# A minibinder at a hydrophobic surface of adenylate cyclase

The most distinctive residue of this site is a phenylalanine that projects from a helix of the target, an adenylate cyclase from Bacillales. Other hydrophobic side chains surround it, with glutamates and a lysine at the rim.

Target sequence: MSQELEIEFKNILTPDEFFRLLNELSLTEDSFVTQVNDYFDTESFALKERQSALRIRHKLDRYTLTLKEPHPDGILETHQSLSSYEMQQFKEQQQLPEGDVKTALLQYGVVIDQLNHLGSLTTKRAELPWRSGLLVLDENQYLTITDYELEFEAKEYHKGKQHFEELLQHFSITTRPTLTKIQRFFEAATLL

Starting binder: SPWAKVFDPENPELNRAFWRAFWRFQKDFRRRVPADFPGYAEKFLADLRPFARRFFREHGLIQ

Every structure here is modelled, and every binding outcome is a prediction drawn from that modelling rather than a measurement. The binder has 63 residues and three helices. Helices 1 and 2 gather aromatic rings around that phenylalanine, the target's Phe186, while helix 3 runs from the target's Leu143 to Leu192. Each round makes replacements in the running best, which stays unchanged unless a variant outranks it.

## Helix 3, from Leu192 to Leu143

In round 1, Phe56 to Arg seems to diminish predicted affinity. The phenyl ring on helix 3 rests against the target's Leu192, and with arginine the complex cannot be modelled reliably. A charged group is probably a poor cover for that leucine.

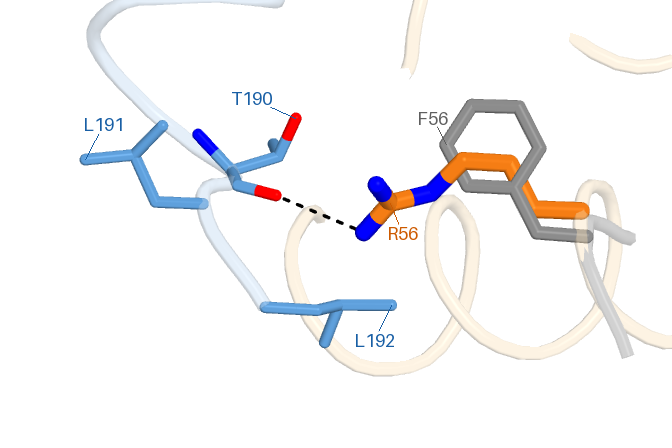
Phe56 to Arg near the target's Thr190, Leu191 and Leu192, with the old side chain gray, the new one orange and target residues blue. Dashes in these pictures mark polar contacts in a single prediction; a bond that most other predictions lack is treated as absent in the text.

Round 2 combines Glu42 to Asp with Leu45 to Gly, and the model says the pair greatly weakens the interface. Glu42 lies against the target's Thr144, while Leu45 fits among its Leu143, Ile145, Phe185 and Ala189. No dependable pose emerges. Glycine is the likelier cause, since it empties a hydrophobic contact and tends to loosen a helix.

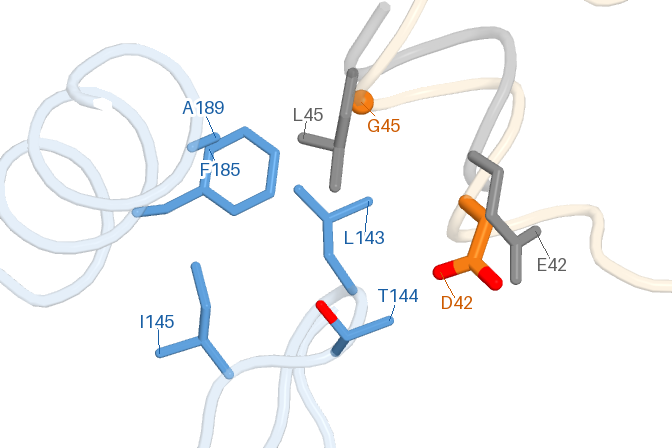
Leu45 to Gly and Glu42 to Asp, with the target's Leu143, Thr144, Ile145, Phe185 and Ala189.

## The Phe45 face and the backbone hydrogen bonds

Benchmarked against the running best, round 3's Trp19 to Phe ranks higher for predicted binding. On helix 2, the tryptophan touches the target's Phe45, Lys48 and Ile182. Phenylalanine keeps these and also reaches Phe186, suggesting that the smaller ring seats better. The binder's Leu45 loses touch with the target's Ile145, but Phe19 is carried forward.

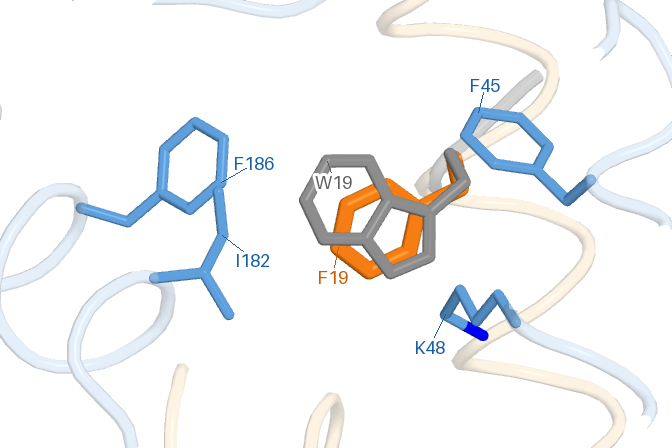
Trp19 to Phe among the target's Phe45, Lys48, Ile182 and Phe186.

For round 4, Arg30 to Ala with Arg49 to Asn, the computed verdict is much worse binding. These arginines, on helices 2 and 3, hydrogen-bond to the target's backbone at His117 and Ala189 respectively. The variant has no trustworthy placement. Shorter side chains presumably cannot span those gaps, though either loss could be responsible.

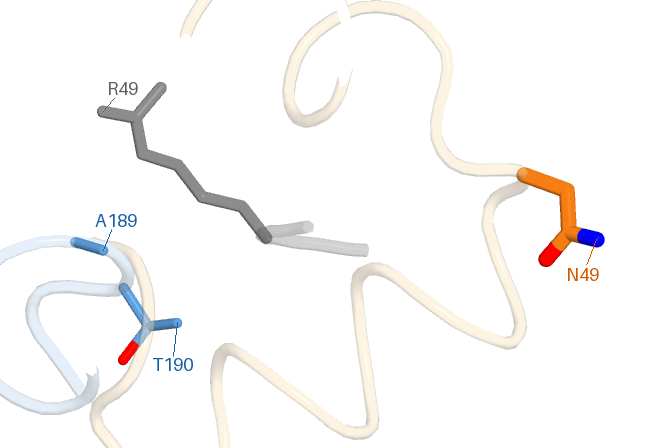
Arg49 to Asn, laid onto the earlier pose beside the target's Ala189 and Thr190.

Round 5 evaluates Phe19 to Asn, and the result is a looser predicted binder. Asparagine still meets the target's Phe45 and Lys48 but gives up Ile182 and Phe186. A small polar amide apparently cannot fill this hydrophobic space.

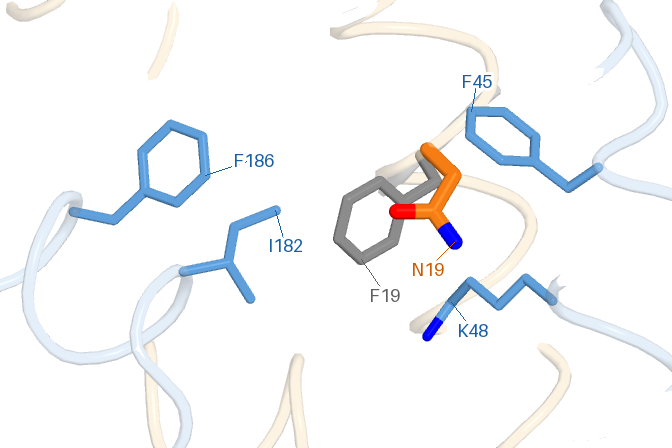
Phe19 to Asn, with the target's Phe45, Lys48, Ile182 and Phe186.

## Along the helix bearing Phe186

Per the model, round 6's Ala4 to Val and Glu42 to Asp probably leave affinity about the same. Position 4, on helix 1, only grazes the target's Gln183 before and after, and either acid at 42 now just brushes Thr144. Neither is kept, but tolerance of Asp42 here points further toward Gly45 as the problem in round 2.

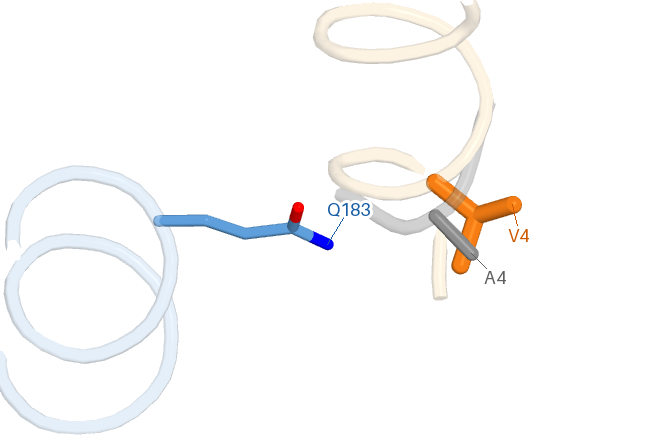
Ala4 to Val beside the target's Gln183.

In round 7, Phe18 to Val with Arg20 to Lys seems to cut predicted affinity sharply. Both sit on helix 2, where Phe18 leans on the target's Phe186 and Arg20 scarcely reaches its Phe45. The modelled docking becomes uncertain. Lysine is a conservative change, so I suspect the short, branched valine, although it is not tested alone.

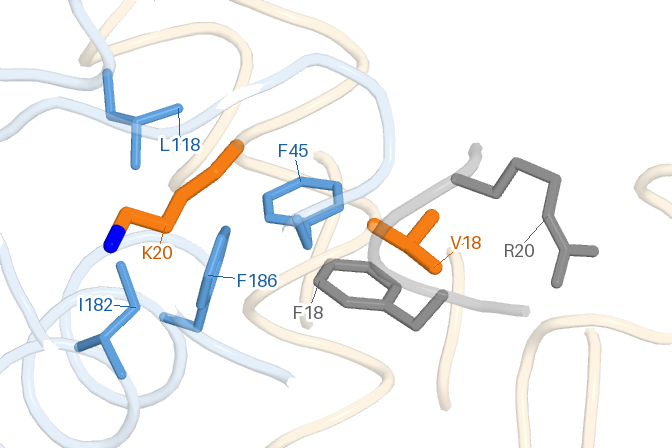
Phe18 to Val and Arg20 to Lys, laid onto the earlier pose with the target's Phe45, Leu118, Ile182 and Phe186.

Round 8 brings Leu48 to Tyr and Ala52 to Gly, which the model says weaken the interface severely. Leu48 nestles against the target's Phe185, Phe186 and Thr190. Tyrosine gains Ala189 and a hydrogen bond to Thr190 but loses Phe185, as does the binder's Leu45, and Gly52 lets go of Thr190. The new bond evidently fails to pay for the disturbed packing along helix 3.

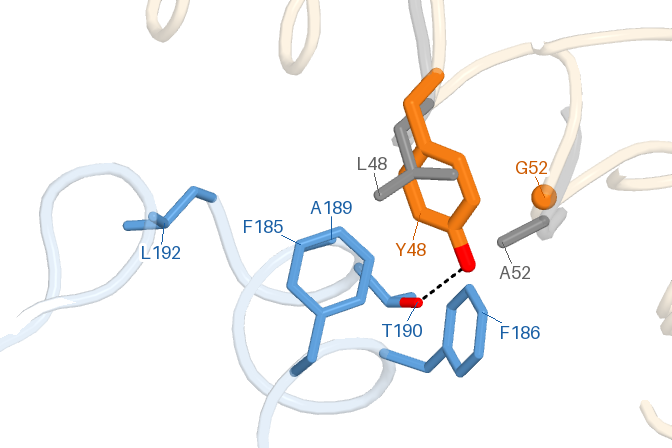
Leu48 to Tyr and Ala52 to Gly, with the target's Phe185, Phe186, Ala189, Thr190 and Leu192.

Set against the running best, round 9's Phe7 to Trp with Trp23 to Gly ranks higher for predicted binding. On helix 1, Trp7 retains the target's Gln183 and Phe186, drops Ile182, and hydrogen-bonds to Glu187, which the binder's Ser1 releases. Gly23 gives up most of the old ring's contact with the target's Glu43, Phe45 and Asn116, while the binder's Phe22 now reaches Phe45. The indole's hydrogen bond, the extra room, or both may help. Both replacements are carried forward.

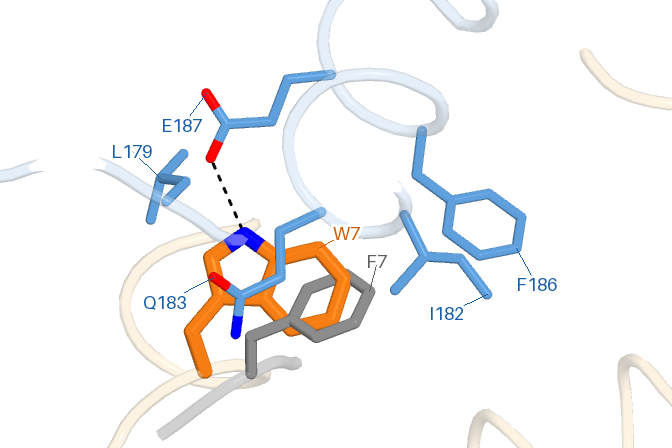
Phe7 to Trp, with the target's Leu179, Ile182, Gln183, Phe186 and Glu187.

Round 10 makes Trp3 to Tyr, Arg16 to His, Lys27 to Asn and Arg49 to Trp, and the computed verdict is far poorer binding. Trp3 lies across the target's Phe186, Glu187, Thr190 and Leu192, hydrogen-bonding to Thr190. Arg16 and Lys27 form salt bridges with the target's Glu49 and Glu43, and Arg49 holds the backbone at Ala189. No credible complex results, and the blame cannot be divided.

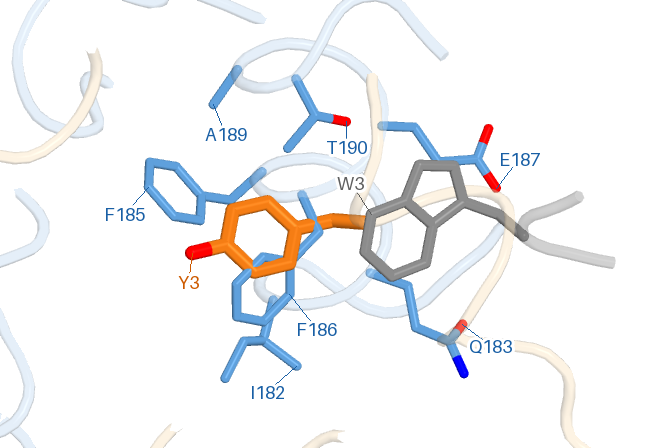
Trp3 to Tyr, laid onto the earlier pose along the target's helix from Ile182 to Thr190.

## The acidic rim and the Leu118 strand

Under evaluation in round 11 are Arg16 to Met, Lys27 to Leu, Ala52 to Pro and Arg53 to Gly, giving a much looser predicted binder. Neutral side chains cannot keep the salt bridges to the target's Glu49 and Glu43. Proline and glycine may also disrupt helix 3 where it meets the target's Thr190 and Leu192. Any of these could explain why the pose is unresolved.

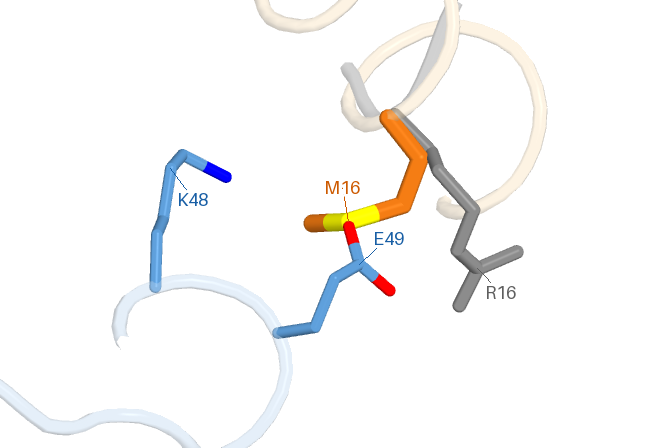
Arg16 to Met, laid onto the earlier pose near the target's Lys48 and Glu49.

Per the model, round 12's Phe18 to Trp and Gln26 to Leu probably lower affinity a great deal. The first enlarges a ring touching the target's Phe186, and the second removes the amide that hydrogen-bonds to its Leu118 backbone. Without a reliable structure, neither new side chain can be judged.

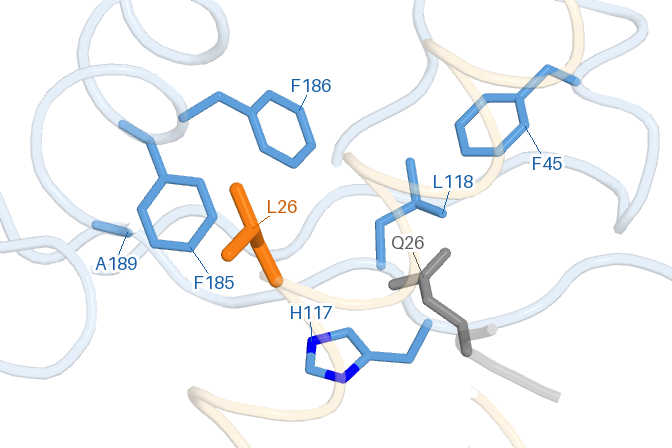
Gln26 to Leu, laid onto the earlier pose near the target's Phe45, His117, Leu118 and Phe186.

In round 13, Pro2 to Val, Phe19 to Trp, Gly23 to Arg and Gln26 to Met together seem to reduce predicted affinity steeply. Val2 keeps the target's Leu192, but Trp19 loses Phe45 and Ile182, Arg23 meets Ser44, and Met26 finds no steady partner. The binder's Asn15 and Arg16 also lose their polar links to the target's Lys48 and Glu49. Added bulk may be displacing helix 2.

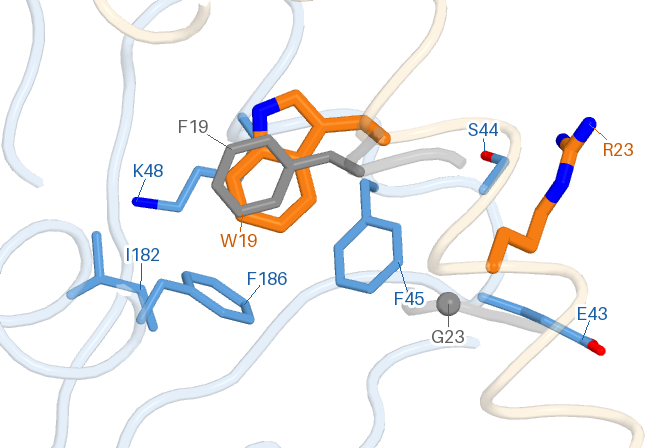
Phe19 to Trp and Gly23 to Arg, with the target's Glu43, Ser44, Phe45, Lys48, Ile182 and Phe186.

## Helix 2, from Phe186 to Glu43

Round 14 pairs Phe18 to Trp with Pro38 to Gly, and the model says the interface stays about as strong. Trp18 meets the target's Phe186 as phenylalanine does, while position 38, in the loop before helix 3, makes no lasting target contact. The binder's Leu48 slips from the target's Phe186 and Thr190, and its Ser1 gains a backbone hydrogen bond at Leu192. The pair is not kept.

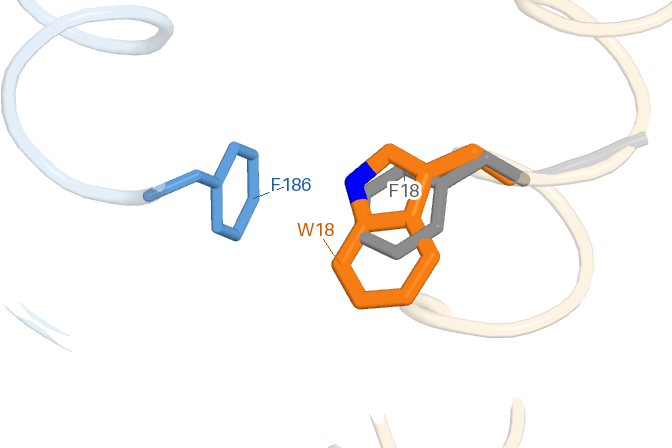
Phe18 to Trp beside the target's Phe186.

Compared with the running best, round 15's Trp7 to Phe, Asp8 to Ser, Phe19 to Trp and Arg30 to Gln rank far lower for predicted binding. The hydrogen bonds from position 7 to the target's Glu187 and from position 30 to its His117 backbone disappear, as does Asn15's to Lys48. Loop position 8 stays clear of the target. Trp19 keeps the same partners as phenylalanine, so the lost polar links are a plausible, unproven cause.

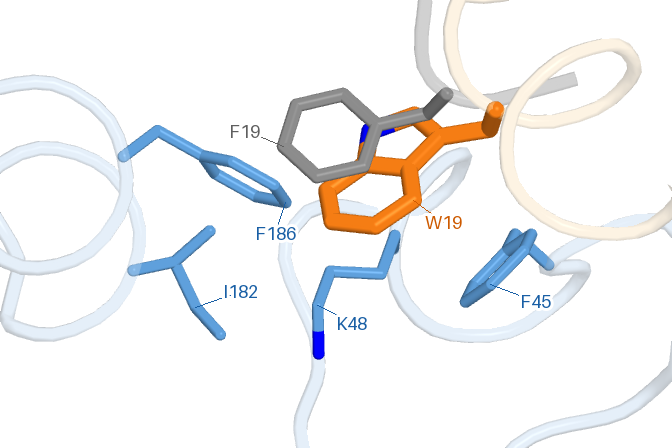
Phe19 to Trp among the target's Phe45, Lys48, Ile182 and Phe186.

For round 16, Arg24 to Ala, the computed verdict is essentially unchanged binding. Either side chain only skims the target's Glu43, so this charge on helix 2 looks dispensable. The running best stands.

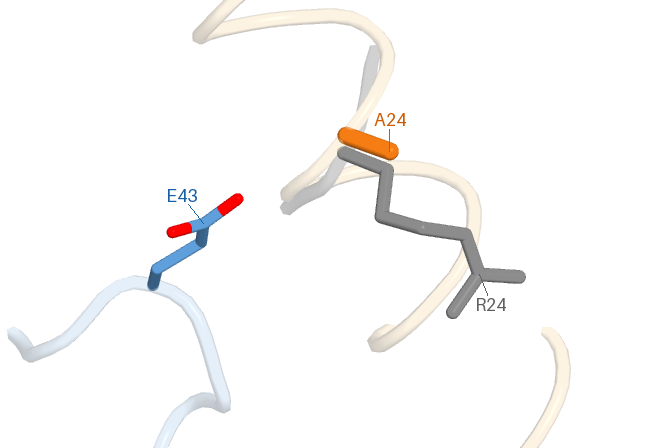
Arg24 to Ala near the target's Glu43.

Round 17 evaluates Phe18 to Trp alone, and the result is a far looser predicted binder. The position beside the target's Phe186 is the same as in round 14, yet the complex now has no convincing pose. The only difference is Pro38 in place of Gly38. A more flexible loop may let the binder accommodate the larger ring.

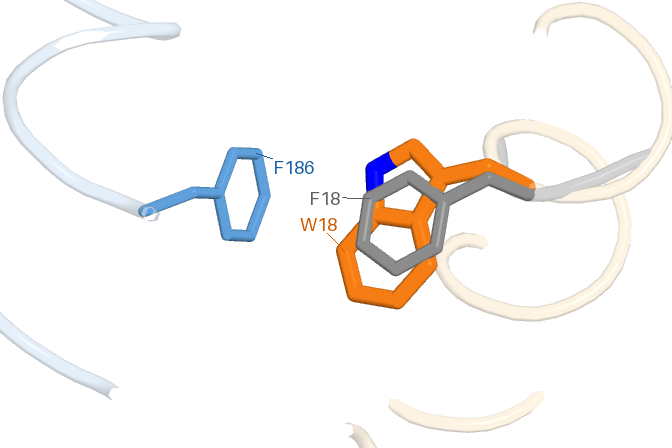
Phe18 to Trp, laid onto the earlier pose at the target's Phe186.

Per the model, round 18's Phe18 to Trp, Arg24 to Ala, Gln26 to Leu and Pro38 to Gly probably boost affinity. Trp18 stays on the target's Phe186, and Leu26 exchanges a backbone hydrogen bond for hydrophobic contact with Leu118. Ala24 and Gly38 sit off the target. The binder's Phe44 and Arg49 gain the target's Phe185 and Leu191, although some other helix 3 contacts lapse. Leu26 is a plausible contributor, but it also appears in round 12, so the gain belongs to the combination. All four are carried forward.

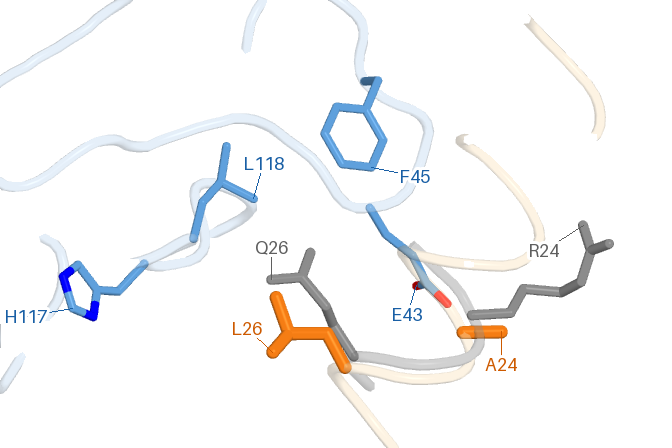
Gln26 to Leu and Arg24 to Ala, with the target's Glu43, Phe45, His117 and Leu118.

## The whole interface

The round 18 design is the overall best, with a confidently modelled interface and predicted binding far above the start. It differs at Trp7, Trp18, Phe19, Gly23, Ala24, Leu26 and Gly38.

Final binder: SPWAKVWDPENPELNRAWFRAFGAFLKDFRRRVPADFGGYAEKFLADLRPFARRFFREHGLIQ

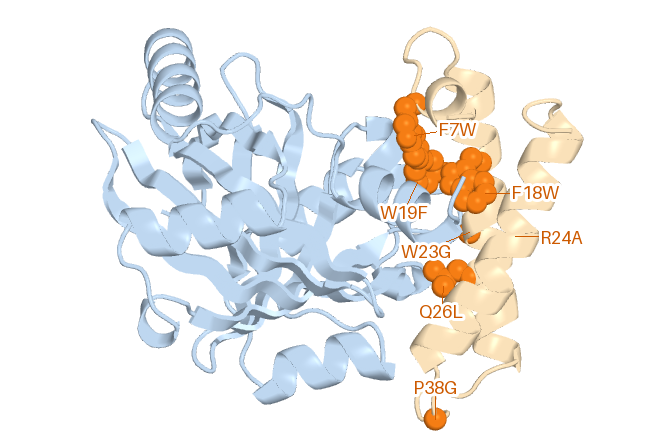
The final complex, with the target pale blue, the binder pale orange and the changed side chains as orange spheres.

The predictions favor an aromatic enclosure for the target's Phe186, built from binder positions 3, 7, 18, 19 and 22. At 19, phenylalanine outperforms both tryptophan and asparagine. Trp7, which hydrogen-bonds to the target's Glu187, is favored together with Gly23. On helix 3, the predictions support keeping Leu45, Leu48 and Ala52 against the target's surface from Leu143 to Thr190, and Phe56 over its Leu192.

At the rim, they favor retaining the binder's Arg16 and Lys27 opposite the target's Glu49 and Glu43, and Arg30 and Arg49 for its backbone, although these are only ever replaced in groups. Binder positions 4, 24 and 42 look permissive for the replacements tried.

They argue against arginine at 56, glycine or proline along the contact face of helix 3, and Trp18 without Gly38. Leu26 is favored only within the final combination, so those replacements are best carried together.